# A minibinder series against 4-hydroxybenzoyl-CoA thioesterase

The target was a 4-hydroxybenzoyl-CoA thioesterase protein from Gammaproteobacteria.

Target sequence: MSETGTTQEETTYRVRVFYEDTDASGVVYHANYLKYLERARTCWLEAHGHSHTALAEQFGIVFTLADANLQFKAPARLDDEIEVVTRVAERRRARIIFEQTIHCKNSLLIQARFTVACVRIHDFRPCAVPEFLQKEMQ

Starting binder sequence: GAEVEAFYDPEENSFVIKVRNLEVPDFTVTIKVSMPYLFQIIDPDSEAQIRLVMGRLLEIAMLLGATPEQFEGMLRTLKRVLREHRQ

Predicted complex (target, then binder):
Amino acid sequence: MSETGTTQEETTYRVRVFYEDTDASGVVYHANYLKYLERARTCWLEAHGHSHTALAEQFGIVFTLADANLQFKAPARLDDEIEVVTRVAERRRARIIFEQTIHCKNSLLIQARFTVACVRIHDFRPCAVPEFLQKEMQ
Amino acid sequence: GAEVEAFYDPEENSFVIKVRNLEVPDFTVTIKVSMPYLFQIIDPDSEAQIRLVMGRLLEIAMLLGATPEQFEGMLRTLKRVLREHRQ
């Protein structure tokens, strides 16, 4: 193996589409894509050694969604196995910009970009993303 | 309440919905739906199907505070866009 200690650039969250996720036509209800994407970002955070709860308890911070851009290119359907790929596209002092894609059998279904803002849990005012988290987003 | 916009973006050949929630800290959502995607899920000659699918596409806007009147406005825009871009 020629791996030299590189950090993980992308994470993957796998979801099977169940009946409860779909409308009567068998297509995934559009709001559910937001849930898949958020869960994937939470899994990204966990893959980097952190959790929303730990950040709140230990650092007094929470991330709040400041912007969402979603592009629907093709629908997911009942029984599909979909894959949400998550990466950090950009780091700002008080914000993280995620780029995420959803695929089924290597076909692109959804492309999304989310800006999350780091805020203090007690007053919801903007604050800097902790340095240790900034380094993990190279 | 919310500010909403719906329009056709010719650069991306997409129907675009932008929603800005006015009552929660500056929060915006932009949803772009390609015209090929729309024609896969909507029969442009079926009013009932257009309304049904539009309800599913716009649920995010309604959750963010769009009113029924704003929904109907976006629906009218979608109908026009579908007619204008039929192939």
């Amino acid at each position: 193996m020629s791996e030299t200690g590189t950090t993980q650039e992308e994470t993957t969250y796998r979801v099977r589409v169940f009946y409860e996720d779909t409308d009567a036509s068998g297509v995934v209800y559009h709001a559910n894509y937001l849930k898949y994407l958020e869960r994937a970002r939470t899994c990204w955070l966990e893959a980097h050694g952190h959790s929303h709860t730990a950040l709140a308890e230990q650092f007094g911070i929470v991330f709040t969604l400041a912007d969402a851009n979603l592009q629907f290119k093709a629908p997911a359907r009942l029984d599909d196995e979909i894959e949400v790929v998550t990466r950090v596209a950009e780091r700002r002092r008080a914000r993280i910009i995620f780029e995420q894609t959803i695929h089924c059998k290597n076909s692109l279904l959804i492309q999304a970009r989310f800006t999350v803002a780091c805020v203090r849990i007690h007053d919801f005012r903007p604050c800097a993303v902790p340095e240790f988290l900034q380094k993990e987003m190279q | 309440g919310a500010e909403v916009e719906a329009f056709y973006d010719p650069e991306e050949n997409s129907f675009v919905i932008k929603v800005r929630n006015l009552e929660v800290p500056d929060f915006t959502v932009t949803i772009k739906v390609s015209m090929p995607y729309l024609f896969q899920i909507i029969d442009p000659d079926s009013e009932a199907q257009i309304r049904l699918v539009m309800g599913r596409l716009l649920e995010i806007a309604m959750l963010l505070g769009a009113t029924p009147e704003q929904f109907e406005g976006m629906l009218r825009t979608l109908k026009r866009v579908l007619r204008e871009h039929r192939q």

All structures and changes in binding were predicted by computation, and none was confirmed by measurement.

## F27L

Binder Phe27, in the third strand, rested against target Leu65 and Ala66. Our calculations indicated that F27L was roughly neutral toward complex formation, and the parent sequence stood. Leucine reached the same residues, suggesting that this contact needed no aromatic ring.

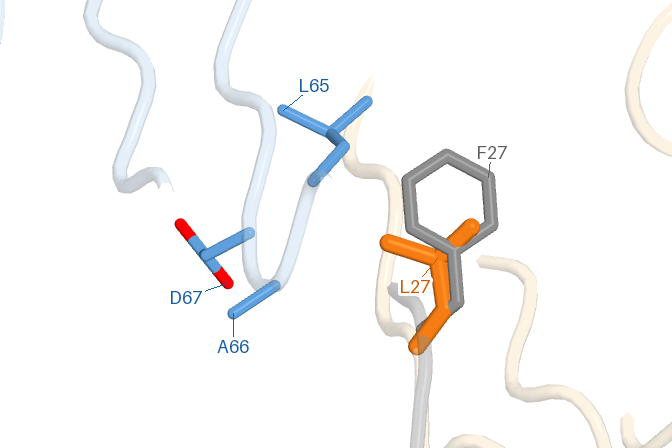
F27L beside target Leu65, Ala66 and Asp67, with the old side chain gray, the new one orange and target residues blue. In every panel, a dashed line is a polar contact in that particular model; a bond that most other predictions lack is treated as absent in the text.

## V33W

Farther along that strand, binder Val33 touched target Phe72. V33W was predicted to bind more strongly than the parent sequence and replaced it. Tryptophan kept that contact while packing against and hydrogen-bonding to target His30, a longer reach that probably explained the gain.

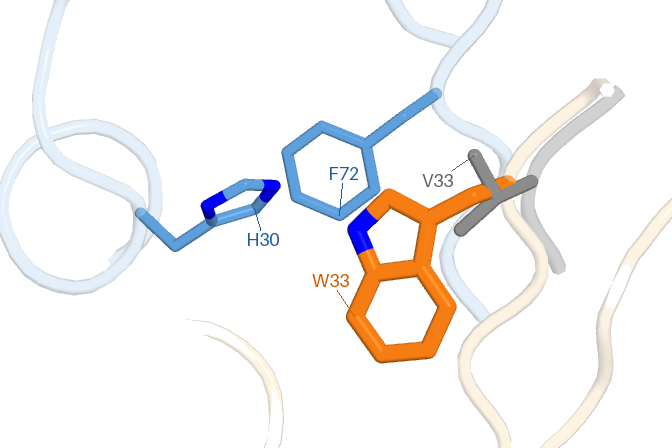
V33W with target His30 and Phe72.

## W33S/Y37T/Q40V

Binder Trp33 and first-helix Tyr37 both hydrogen-bonded to target His30. Tyr37 also lay along target Phe72 through Pro75, and binder Gln40 touched that proline. In the model, W33S/Y37T/Q40V greatly hindered binding and was dropped. The mutant could not be reliably placed on the target. Removing both aromatic side chains was a plausible cause, but no edit was isolated.

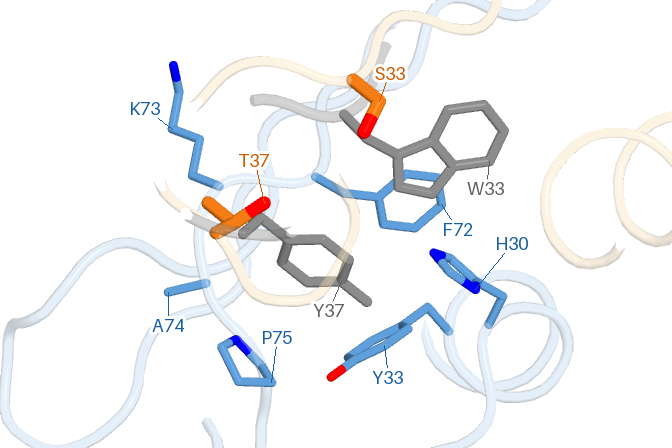
Y37T and W33S with target His30, Tyr33 and Phe72 through Pro75.

## Y37E

Y37E alone replaced the binder tyrosine that spanned target His30 and Phe72 through Pro75. Our calculations indicated that it disfavored complex formation, and it was not kept. Glutamate touched only target Lys73; any attraction between their charges apparently could not replace the ring's packing and hydrogen bond.

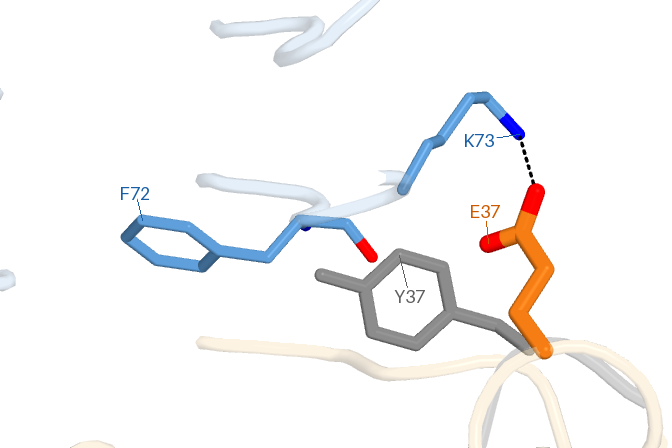
Y37E with target Phe72 and Lys73, the old binder superimposed on the new pose.

## K32I

Binder Lys32 formed backbone hydrogen bonds with target Leu70 and Phe72 and leaned on Gln71. K32I was predicted to be about equivalent to the parent sequence, which stayed. Isoleucine preserved these contacts, as expected for main-chain pairing. Elsewhere, binder Arg56 lost its salt bridge to target Asp23 at no evident cost.

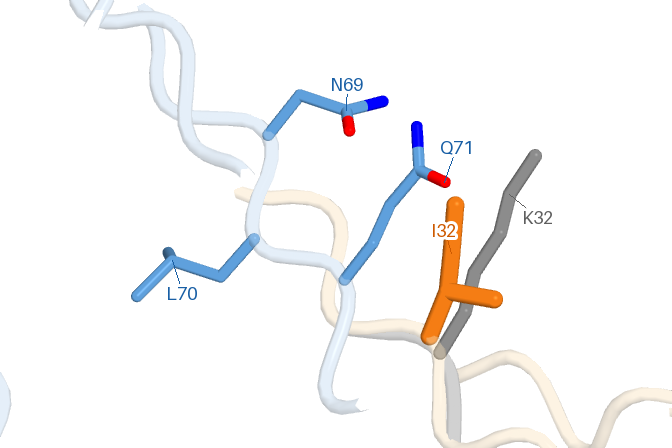
K32I with target Asn69, Leu70 and Gln71.

## T28R/W33I

Binder Thr28 paired with the backbone of target Ala68, while Trp33 engaged target His30 and Phe72. T28R/W33I hindered predicted binding and was set aside. Arginine added a backbone bond to target Ala66 and contact with Asp67, but isoleucine reached only Phe72. Losing the His30 interactions may have outweighed the additions, although the edits were not separated.

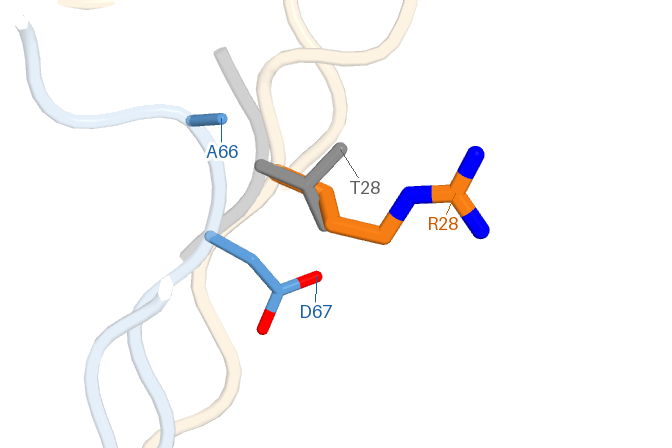
T28R with target Ala66 and Asp67.

## S34L

Binder Ser34 shared a backbone hydrogen bond with target Phe72. By our calculations, S34L was essentially neutral toward complex formation, and it was not retained. Leucine kept the bond and touched target Lys73, while binder Glu12 gained a hydrogen bond to target Gln71. These additions seemingly contributed little.

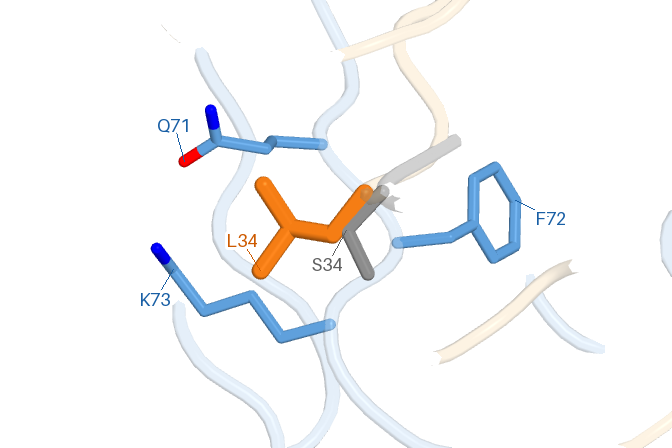
S34L with target Gln71, Phe72 and Lys73.

## L52K/R56Q

In the binder's second helix, Leu52 had no persistent target contact, while Arg56 touched target Tyr29 and formed a salt bridge with Asp23. L52K/R56Q gave stronger predicted binding and became the parent sequence. Lysine took over the bridge, and glutamine hydrogen-bonded to target His30. The pair probably benefited from serving the carboxylate and the imidazole with separate side chains.

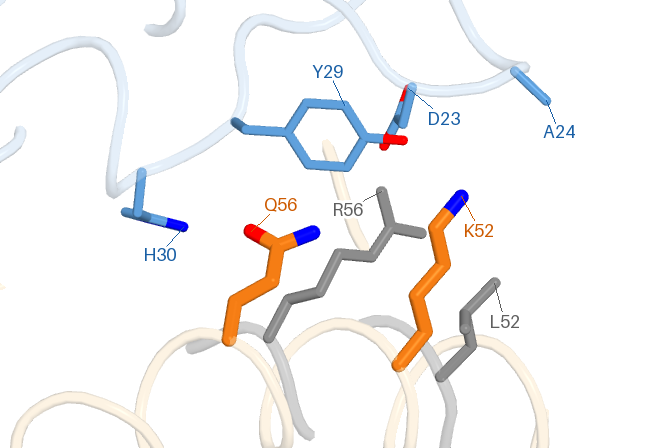
L52K and R56Q with target Asp23, Ala24, Tyr29 and His30.

## T30R/K32S/K52L

Binder Thr30 and Lys32 paired with the target strand and touched its Asn69 and Gln71, respectively; binder Lys52 bridged to target Asp23. T30R/K32S/K52L was computed to hinder binding and was discarded. The strand contacts survived, but Leu52 could only pack against Asp23. The missing charge pair was a likely cause, apparently not offset by new contacts from binder Val24 to target Phe124 and from binder Gln56 to the target His30 backbone.

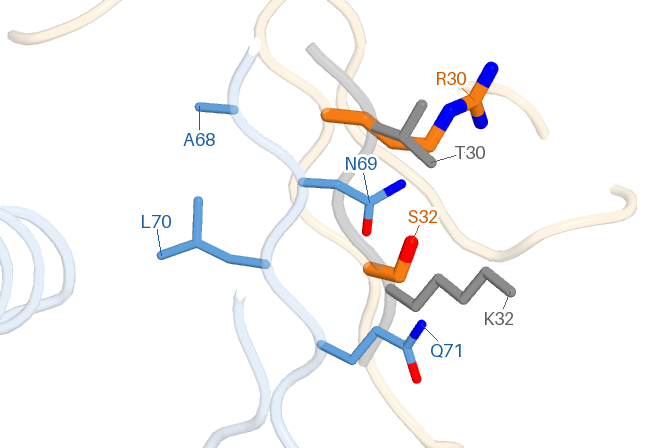
T30R and K32S with target Ala68 through Gln71.

## T30M/I31W/Y37W

Binder Thr30 touched target Asn69, binder Ile31 met target Phe72, and binder Tyr37 hydrogen-bonded to target His30. Our calculations indicated that T30M/I31W/Y37W strongly disfavored complex formation, so the parent sequence stood. Trp37 reached target Tyr33 and Ile110 but lost His30. Binder Gln40 and Ile41 both left target Pro75, and Ile41 also left target Val27, suggesting that added bulk had displaced the first helix.

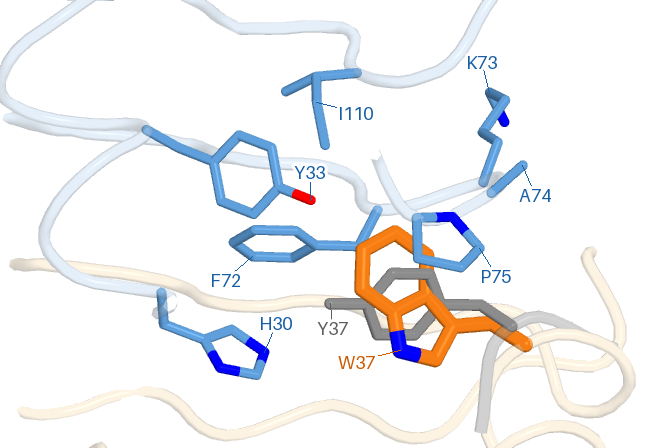
Y37W with target His30, Tyr33, Phe72 through Pro75, and Ile110.

## F27Y/Y37L

Binder Phe27 lay on target Leu65 and Ala66, and binder Tyr37 linked target His30 with Phe72 through Pro75. F27Y/Y37L was predicted to bind more weakly than the parent sequence and was dropped. Tyr27 preserved the old contacts, whereas Leu37 lost His30, and binder Ile41 lost target Val27 and Pro75. This pointed toward position 37, where leucine offered neither ring nor hydroxyl.

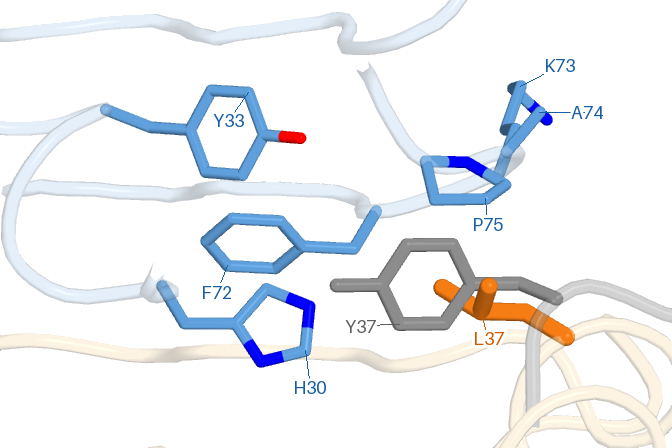
Y37L with target His30, Tyr33 and Phe72 through Pro75.

## L64F

Binder Leu64, in the second helix, made no lasting contact with the target. L64F helped predicted binding greatly and was carried forward. Phenylalanine reached target Leu34 and Leu65, probably covering a hydrophobic patch beyond leucine's reach. Binder Ile60 also gained contact with target His30, while binder Thr30 lost target Asn69.

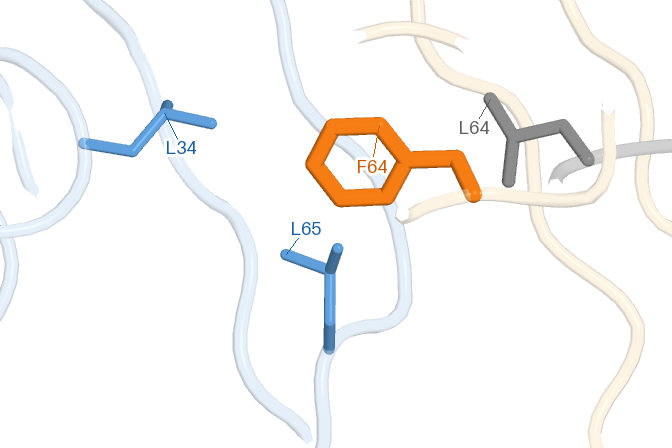
L64F with target Leu34 and Leu65.

## K32E/W33V/I60M

Binder Lys32 touched target Gln71, while binder Trp33 and Ile60 shared target His30 and Phe72; Ile60 also met target Leu34. Our calculations indicated that K32E/W33V/I60M favored complex formation, and it became the parent sequence. Glutamate hydrogen-bonded to target Asn69, methionine additionally reached target Ala31, and valine gave up His30. No single edit could be credited, but tryptophan was evidently dispensable in this combination, perhaps because binder Gln56 now hydrogen-bonded to His30.

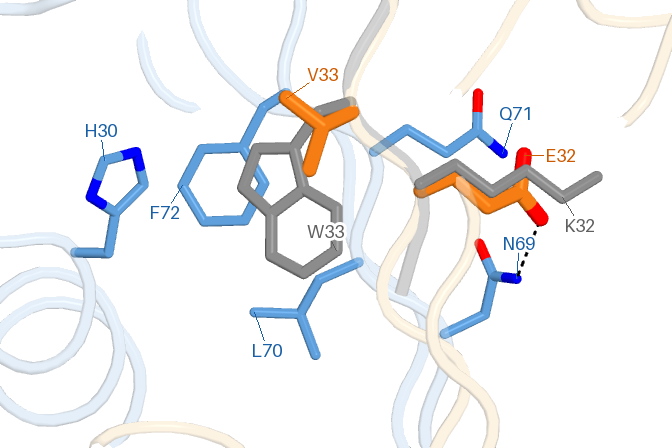
K32E and W33V with target His30 and Asn69 through Phe72.

## Q56I

Binder Gln56 hydrogen-bonded to target Asp23 and His30 and lay against Tyr29. Compared with the parent sequence, Q56I had weaker predicted binding and was not kept. Isoleucine merely touched His30, binder Lys52 lost its salt bridge, and binder Met60 lost target Ala31. The amide had probably organized a polar network that a hydrocarbon could not sustain.

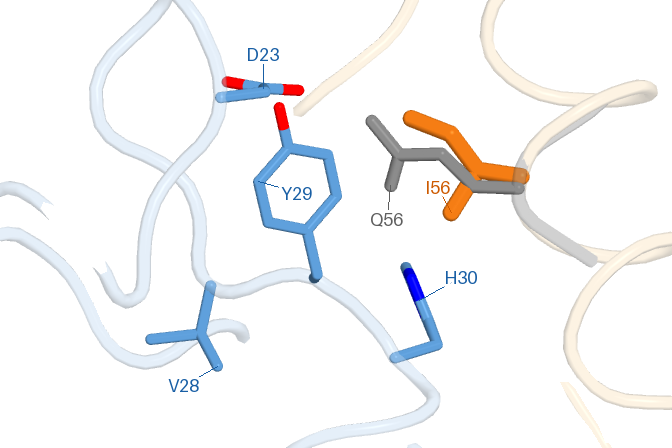
Q56I with target Asp23, Val28, Tyr29 and His30.

## E32I/Q40H

Binder Glu32 hydrogen-bonded to target Asn69, and binder Gln40 rested on target Pro75. E32I/Q40H was approximately binding-neutral in the model, leaving the parent sequence unchanged. Histidine kept the proline contact, and isoleucine kept the backbone pairing. The bond to Asn69 disappeared, suggesting that it mattered little, unless the edits offset each other.

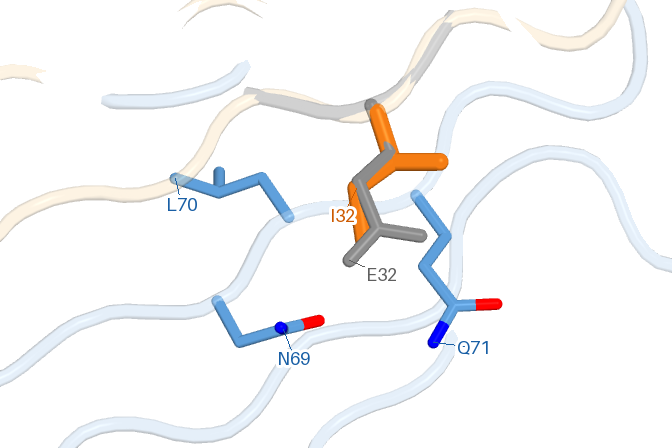
E32I with target Asn69, Leu70 and Gln71.

## V29L

Binder Val29 sat against target Ala68. Our calculations indicated that V29L was about neutral toward complex formation, and it was not adopted. Leucine met the same alanine, apparently finding no further useful surface. A new hydrogen bond from binder Thr28 to target Asp67 brought no clear advantage.

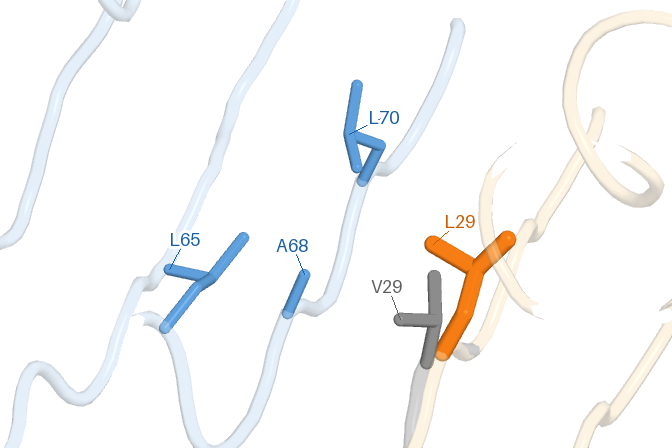
V29L with target Leu65, Ala68 and Leu70.

## K32E/L52K/R56Q/I60M/L64F

The best design carried these five edits and ranked far above the start in predicted binding, with a confidently modelled interface.

Final binder sequence: GAEVEAFYDPEENSFVIKVRNLEVPDFTVTIEVSMPYLFQIIDPDSEAQIRKVMGQLLEMAMLFGATPEQFEGMLRTLKRVLREHRQ

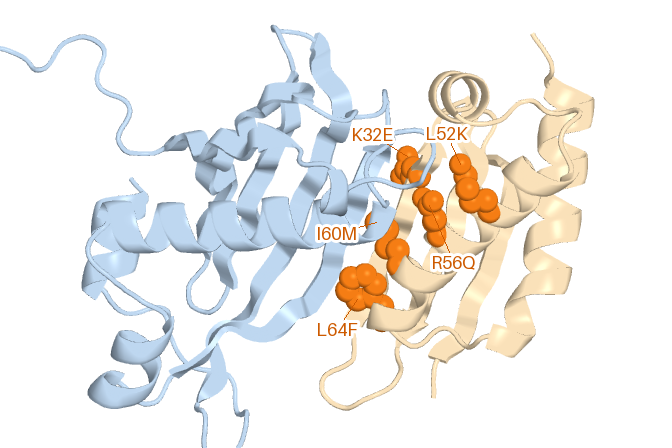
The final complex, with the target pale blue, the binder pale orange and side chains differing from the start as orange spheres.

The predictions favored a binder strand whose positions 28, 30, 32 and 34 paired with the target backbone from Ala68 to Phe72. Side chains at binder positions 27, 29, 32 and 34 tolerated the single edits tried, and extra contacts along this strand did not reliably help.

The binder's helices were more selective. The predictions favored tyrosine at 37, spanning target His30 and Phe72 through Pro75, and phenylalanine at 64 against target Leu34 and Leu65, with hydrophobic methionine or isoleucine nearby at 60. They also favored lysine at 52 together with glutamine at 56, facing target Asp23 and His30. Tryptophan at binder position 33 helped in the starting background, but valine sufficed in the final one. The changes to avoid were those shared by mutants predicted to bind more weakly: replacing binder Tyr37 with a smaller, charged or bulkier residue, and putting nonpolar side chains into the polar pair at 52 and 56.